The target was [ribosomal protein bS18]-alanine N-acetyltransferase from Halomonadaceae.

Target sequence: MTEAQRLALQALNGRYLAELAALERLGQRYPWSEGQLAKALDDADTNVWGALAGEGYVLGFAVLCRLPFDAELQAITVAPAARRQGIAGALLVRLEQQARAWGSERLLLEVRESNTAAIALYRGHGFVEDGRRRGYYPALAGQREDALLMSRPLI

Starting nanobody, numbered sequentially along the chain: EVQLLESGGGLVQPGGSLRLSCAASGFTSDDDMMSWVRQAPGKGPEWVSGIELDDGNIYYADSVKGRFTISRDNSKNTLYLQMNSLRAEDTAVYYCARGRSTDGPYRLRIKYRGQGTLVTVSS

A model of the two together, with the target as the first chain:
């Protein structure tokens, strides 16, 4: 291994809660609440993975939940200032590795249909659309937005 | 607390019948599908049949059409699978499962599963 460790990928625990909540508010139009993040950090079937800078700051994180047959990516957030540096892709690769270690059949996710950047990222990582839920997400002015359901086979 | 409890498995001869039951409790959503999923030894899980909770539409895998019948007793929160004309390849652990419905049974997103009940079809 070389000095190409500009990212440290590690499982995070509850000590990171305040930092993750701040990052989520900064990095998402529709952020998870601090309570949702706390629950994910404490849940035995949920892993929160972080991408940390050399100084230990969290540059991005993702939430992976173990399901009976599959695994689900429930959140992925990268700090705006750290975007376009491959951090989300690195997190996805780590989540795929964890899901395979669990024996998961597929990695699943749900994404706002308007989130074209995330959809492009997921397609680049072998995800395909396999469903849609109409009006799943709340949107501005009381409107609703569809969710695209995407998955990637791991076996 | 969410609970799914399967029963009714056992040893049966080829051509025989068996009825599986699943007691469900603790669920508050009606946009899910209740399903039977089976897993044969050394193989991945295979979706068998499901009922959409919102409109009652029923679906079957091709491998079981005409032989298996899924049903639900809403008054008891119980899901059933009547299995007729059983074959050796039906041998598996059968799970009662619940998840979000999608645009097809192969894309069902299972959120909950019971402990399973073993069905063995053997002479």
């Amino acid at each position: 291994m070389t000095e190409a460790q500009r990212l440290a990928l590690q499982a995070l625990n509850g000590r990171y809660l305040a930092e993750l909540a701040a990052l989520e508010r900064l990095g998402q139009r529709y952020p998870w609440s601090e309570g949702q993040l706390a629950k994910a950090l404490d849940d035995a079937d949920t892993n929160v993975w972080g991408a940390l800078a050399g100084e230990g700051y969290v540059l991005g994180f993702a939430v992976l939940c173990r399901l009976p047959f599959d695994a689900e990516l429930q959140a992925i957030t990268v700090a705006p200032a750290a975007r376009r540096q491959g951090i989300a892709g690195a997190l996805l690769v780590r989540l795929e590795q964890q899901a395979r270690a669990w024996g998961s059949e597929r990695l699943l996710l749900e994404v706002r249909e308007s989130n074209t950047a995330a959809i492009a990222l997921y397609r680049g990582h072998g995800f395909v659309e396999d469903g849609r839920r109409r009006g799943y997400y709340p949107a501005l002015a009381g409107q609703r937005e569809d969710a695209l359901l995407m998955s990637r086979p791991l076996i | 607390e969410v609970q799914l409890l399967e029963s009714g498995g056992g040893l049966v001869q080829p051509g025989g019948s068996l009825r599986l039951s699943c007691a469900a409790s603790g669920f508050t959503s009606d946009d899910d599908m209740m399903s039977w999923v089976r897993q044969a030894p050394g193989k991945g899980p295979e979706w068998v049949s499901g009922i959409e909770l919102d409109d009652g539409n029923i679906y079957y895998a091709d491998s079981v059409k005409g032989r298996f019948t899924i049903s639900r007793d809403n008054s008891k929160n119980t899901l059933y699978l009547q299995m007729n004309s059983l074959r050796a390849e039906d041998t598996a652990v059968y799970y009662c499962a619940r998840g979000r419905s999608t645009d097809g049974p192969y894309r069902l997103r299972i959120k909950y599963r019971g402990q399973g009940t073993l069905v063995t079809v053997s002479s």

Every structure and binding effect described here was computed, not measured.

The first variant, Arg100Gly with Tyr106Phe in the binder's CDR3 loop, was predicted to bind worse than the start, which remained the running best. Arg100 had rested against target Arg133, while Tyr106 only grazed target Arg106. The variant could not be placed confidently. Glycine may have cost packing and loosened the loop, but neither mutation was tested alone.

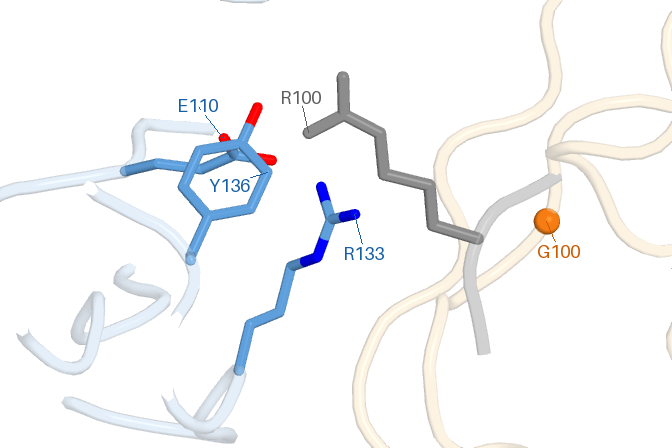
Arg100Gly is shown near target Glu110, Arg133 and Tyr136, with the old side chain gray, the new residue orange and the target blue. Here and below, any dashes link polar atoms that lie close in one sampled model; the discussion ignores those that don't recur across predictions.

Arg107His with Arg109Leu, also in CDR3, was predicted to bind far worse. Arg107 had leaned on target Asp130. Arg109 had formed a salt bridge with that aspartate, packed against target Leu108 and Leu149, and hydrogen-bonded to the backbone of target Leu109 and Met150. No reliable pose emerged, plausibly because leucine cannot make those polar contacts.

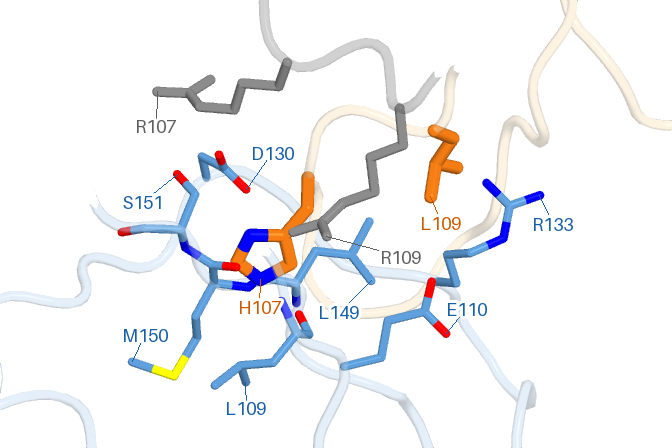
Arg107His and Arg109Leu are laid onto the earlier pose, near target Leu109, Asp130, Leu149 and Met150.

With Ile110Leu in CDR3, the nanobody was predicted to bind worse. Ile110 had sat against target Pro68 and Phe69, a hydrophobic patch on a loop, and the variant's placement was uncertain. Leucine is similarly greasy but branches differently, suggesting that shape mattered here.

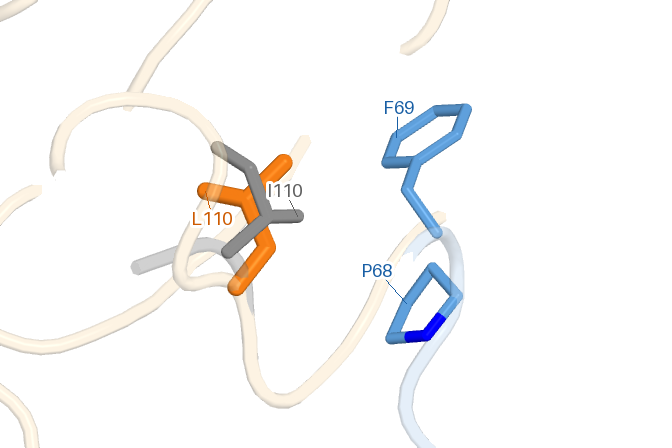
Ile110Leu is shown beside target Pro68 and Phe69.

Asp103Asn left predicted binding about the same and was not kept. Both side chains at this CDR3 position merely brushed target Asp130, Gly131 and Arg132, so the charge seemed to matter little.

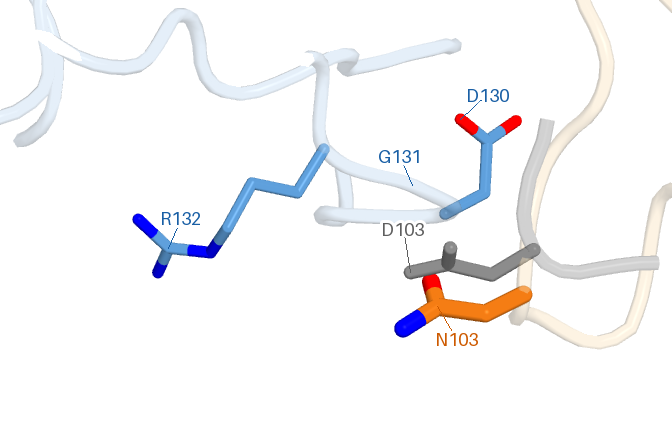
Asp103Asn is shown with target Asp130, Gly131 and Arg132.

Asp103Gly with Arg107Tyr was predicted to bind about as well as the start, which stayed the running best. Gly103 had no lasting contact, and Tyr107 took over the packing against target Asp130. Binder Arg109 switched its salt bridge from target Asp130 to Glu110 and lost target Leu149 and Met150. Gains and losses may have balanced.

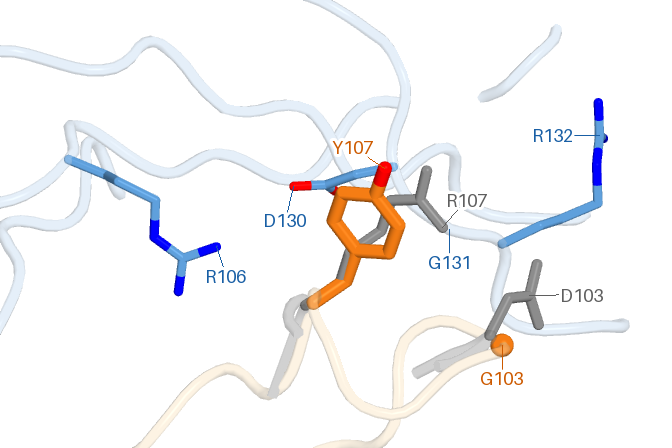
Asp103Gly and Arg107Tyr appear with target Arg106, Asp130, Gly131 and Arg132.

The CDR3 mutation Ser101Tyr gave a variant predicted to bind far worse. Ser101 had used its backbone to hydrogen-bond with target Arg133, and no trustworthy pose remained after the change. Tyrosine offers the same backbone atoms, so its bulk may have crowded the site or reshaped the loop.

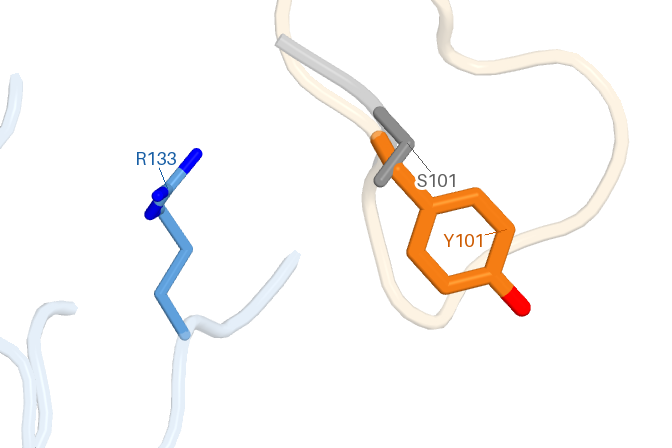
Ser101Tyr is shown with target Arg133.

Arg100Phe with Thr102Val was predicted to bind better and became the running best. Phe100 kept the packing against target Arg133 and reached target Leu149, which Thr102 had rested on but Val102 only skimmed. Target Arg133 gained a hydrogen bond from binder Ser29 and a salt bridge from binder Asp32, while binder Lys111 paired with target Glu110. Framework Pro45 and Arg113 lost contact with target Glu105 and Phe69, respectively. Removing a positive charge beside Arg133 plausibly helped, though this variant could not separate the mutations.

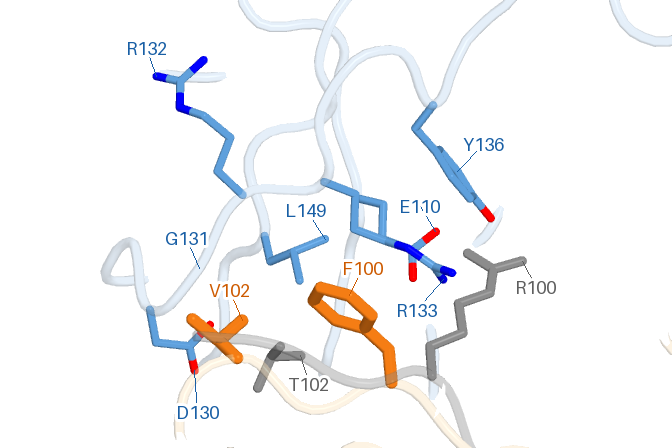
Arg100Phe and Thr102Val appear with target Asp130, Gly131, Arg133 and Leu149.

Phe100Asp made little difference to predicted binding, so phenylalanine stayed. The pose shifted, and Asp100 formed a salt bridge with target Arg133, which lost its bonds to binder Ser29, Asp31 and Asp32. New packing appeared elsewhere, including binder Tyr95 against target Phe69. An acid apparently offered another workable way to engage Arg133.

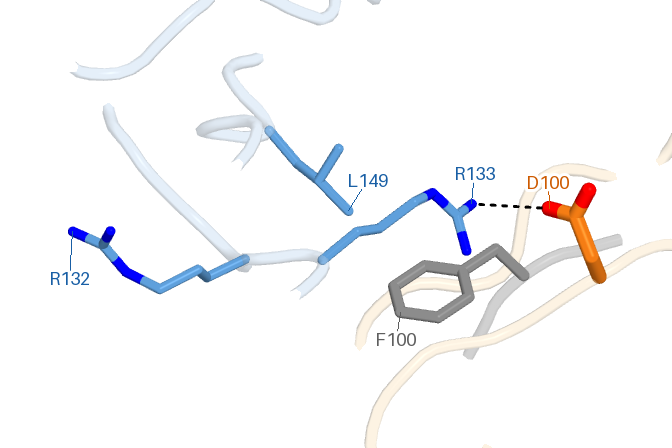
Phe100Asp is shown with target Arg132, Arg133 and Leu149.

The Arg107Asn variant was predicted to bind better and was carried forward. Asparagine preserved the hydrogen bond to the backbone of target Asp130 but gave up arginine's packing there. These contacts did not explain the gain.

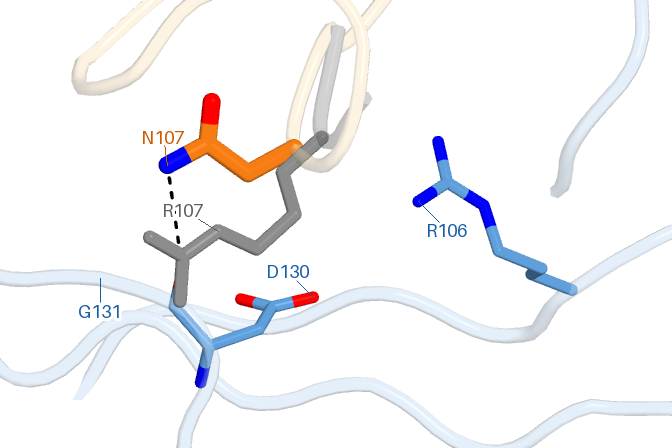
Arg107Asn is shown with target Arg106, Asp130 and Gly131.

Combining Asp103Arg with Arg109Ala produced a variant predicted to bind far worse. Asp103 had no stable target contact, whereas Arg109 had tied CDR3 to the target's strands. The pose became unreliable. Cutting that arginine back to a methyl group was the likelier cause, although the new charge at 103 could have contributed.

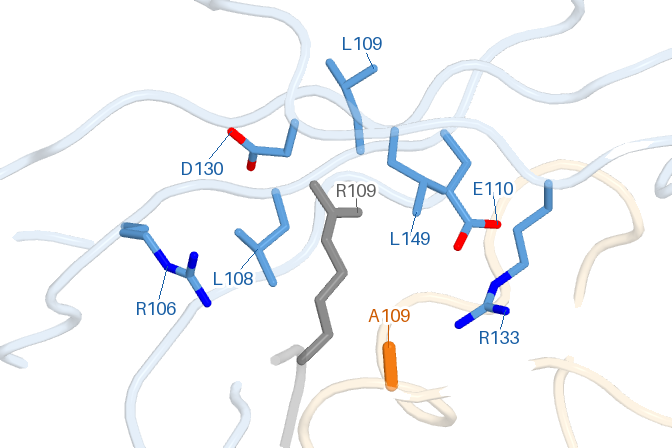
Arg109Ala is shown among target Leu108, Leu109, Asp130 and Leu149.

Asp31Phe, in CDR1, was predicted to bind worse. Asp31 had formed a salt bridge with target Arg133, and phenylalanine found no steady partner. Losing the ion pair without compensation probably accounted for the decline.

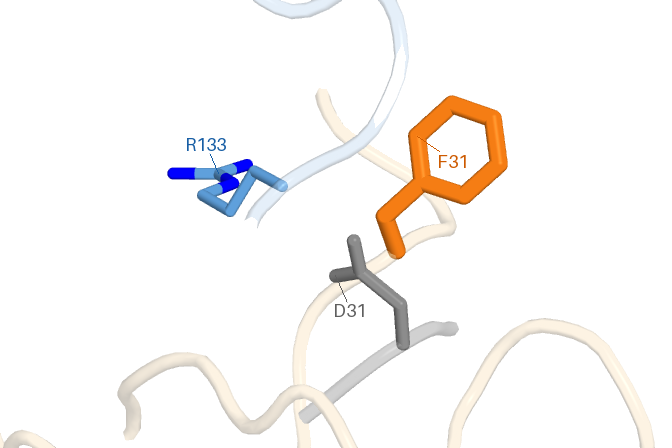
Asp31Phe is shown with target Arg133.

Asp31Leu with the CDR3 mutation Leu108Ile was predicted to bind better, giving a new running best. Position 31 again lost its salt bridge, but this time the backbone of binder Asp30 hydrogen-bonded to target Arg133, and binder Val102 settled against target Leu149. Ile108 retained leucine's backbone hydrogen bond to target Arg106. The salt bridge thus seemed replaceable, though neither mutation could be credited alone.

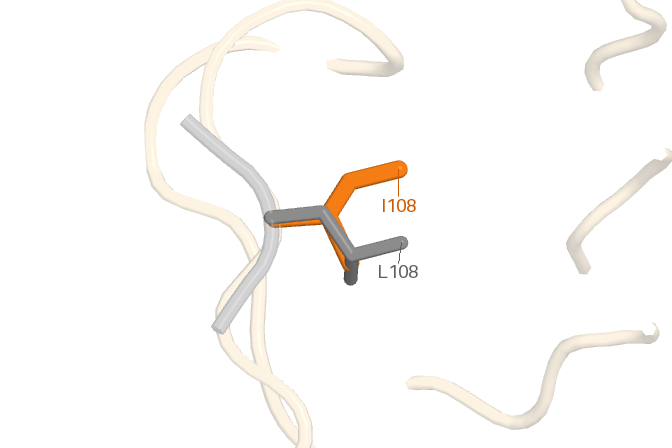
Leu108Ile is shown with no target residue near enough to draw.

With Lys111Arg and Tyr112Met in CDR3, the binder was predicted to bind worse. Arg111 kept lysine's packing against target Leu67 and salt bridge to target Glu72, and added a bridge to target Glu110. Position 112 only grazed target Pro68 either way. Binder Asp30, however, lost its hydrogen bond to target Arg133, which may have outweighed the extra ion pair.

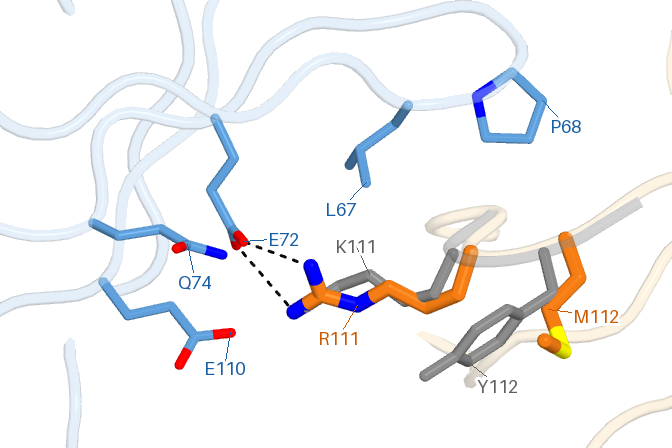
Lys111Arg and Tyr112Met appear with target Leu67, Pro68, Glu72 and Glu110.

Arg109Ser alone was predicted to bind far worse. It yielded no dependable pose, isolating the importance of this arginine. Serine is short and uncharged, so it presumably could not cover the target's leucines while reaching target Asp130 and the nearby backbone.

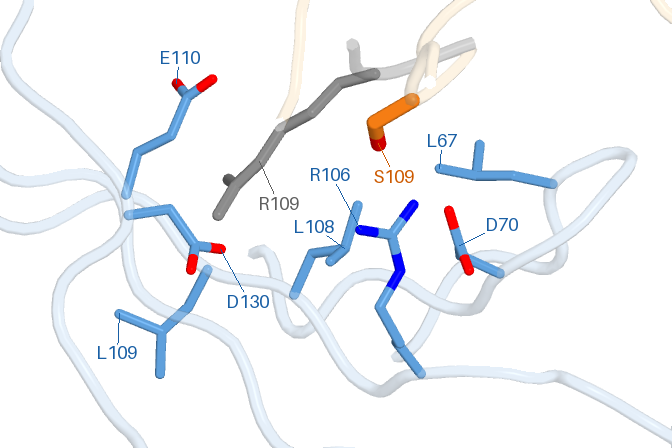
Arg109Ser is shown among target Leu108, Leu109, Glu110 and Asp130.

Ile110Leu paired with Lys111Val was predicted to bind far worse. Leu110 held on to target Phe69 but lost target Pro68. Val111 lost the salt bridge to target Glu72 and only brushed target Leu67 and Pro68. Lysine probably suited this spot because it carries a charge at the end of a long nonpolar stem, although both mutations may have hurt.

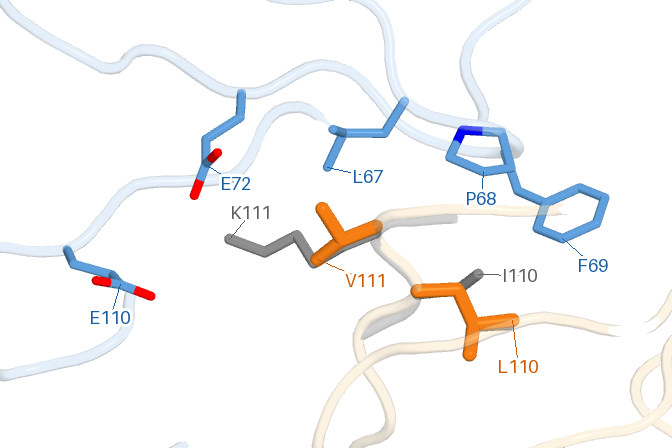
Ile110Leu and Lys111Val appear with target Leu67, Pro68, Phe69 and Glu72.

A variant carrying Phe100Arg and Asn107Lys was predicted to bind far worse. Where Phe100 had packed against target Arg133 and Leu149, arginine instead formed a salt bridge with target Glu110, and hydrogen-bonded to and rested on target Tyr136. Lys107 lost asparagine's hold on target Asp130. The new contacts apparently did not repay those losses.

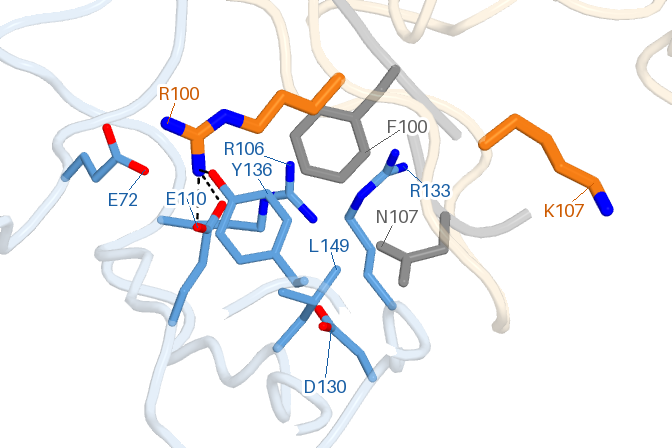
Phe100Arg and Asn107Lys appear with target Glu110, Asp130, Arg133, Tyr136 and Leu149.

On its own, Phe100Arg was predicted to bind far worse than the running best. No convincing pose replaced the one in which phenylalanine lay against target Arg133 and Leu149. Since aspartate had been tolerated here, repulsion from Arg133 was a more consistent explanation than loss of the ring alone.

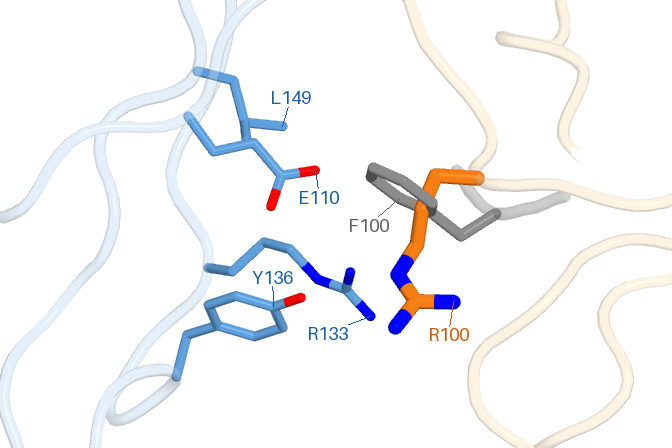
Phe100Arg is laid onto the earlier pose, near target Glu110, Arg133, Tyr136 and Leu149.

The best design overall carried Asp31Leu, Arg100Phe, Thr102Val, Arg107Asn and Leu108Ile. It was predicted to bind far better than the start, with a confidently modelled interface.

Final sequence: EVQLLESGGGLVQPGGSLRLSCAASGFTSDLDMMSWVRQAPGKGPEWVSGIELDDGNIYYADSVKGRFTISRDNSKNTLYLQMNSLRAEDTAVYYCARGFSVDGPYNIRIKYRGQGTLVTVSS

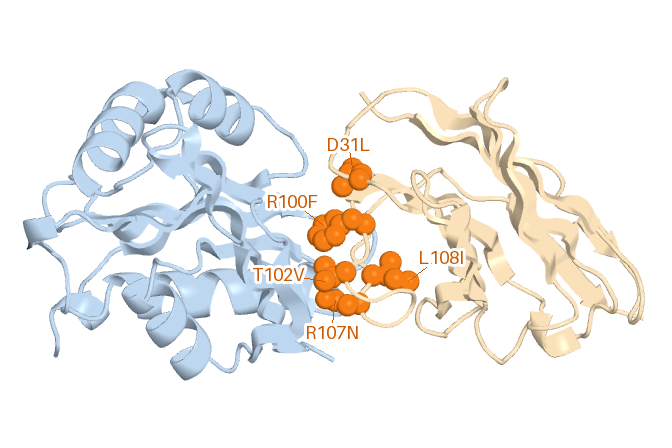
The final complex is shown with the target pale blue, the binder pale orange and the changed side chains as orange spheres.

The predictions favored an interface carried mainly by CDR3. Binder position 109 called for arginine, combining packing, hydrogen bonds to the target backbone and a salt bridge to target Asp130. Isoleucine at 110 fitted target Pro68 and Phe69, a patch also contacted by framework Val37, Pro45 and Arg113, while lysine at 111 spanned target Leu67 and Glu72. Phenylalanine at 100 suited target Arg133 and Leu149, with aspartate a comparable alternative, and asparagine at 107 suited target Asp130. Binder Val102 added packing, and binder Asp30 and Ile108 contributed through their backbones. The predictions argued against arginine at 100, a bulky tyrosine at 101, shorter side chains at 109 and leucine at 110, and neither variant that replaced Lys111 fared well.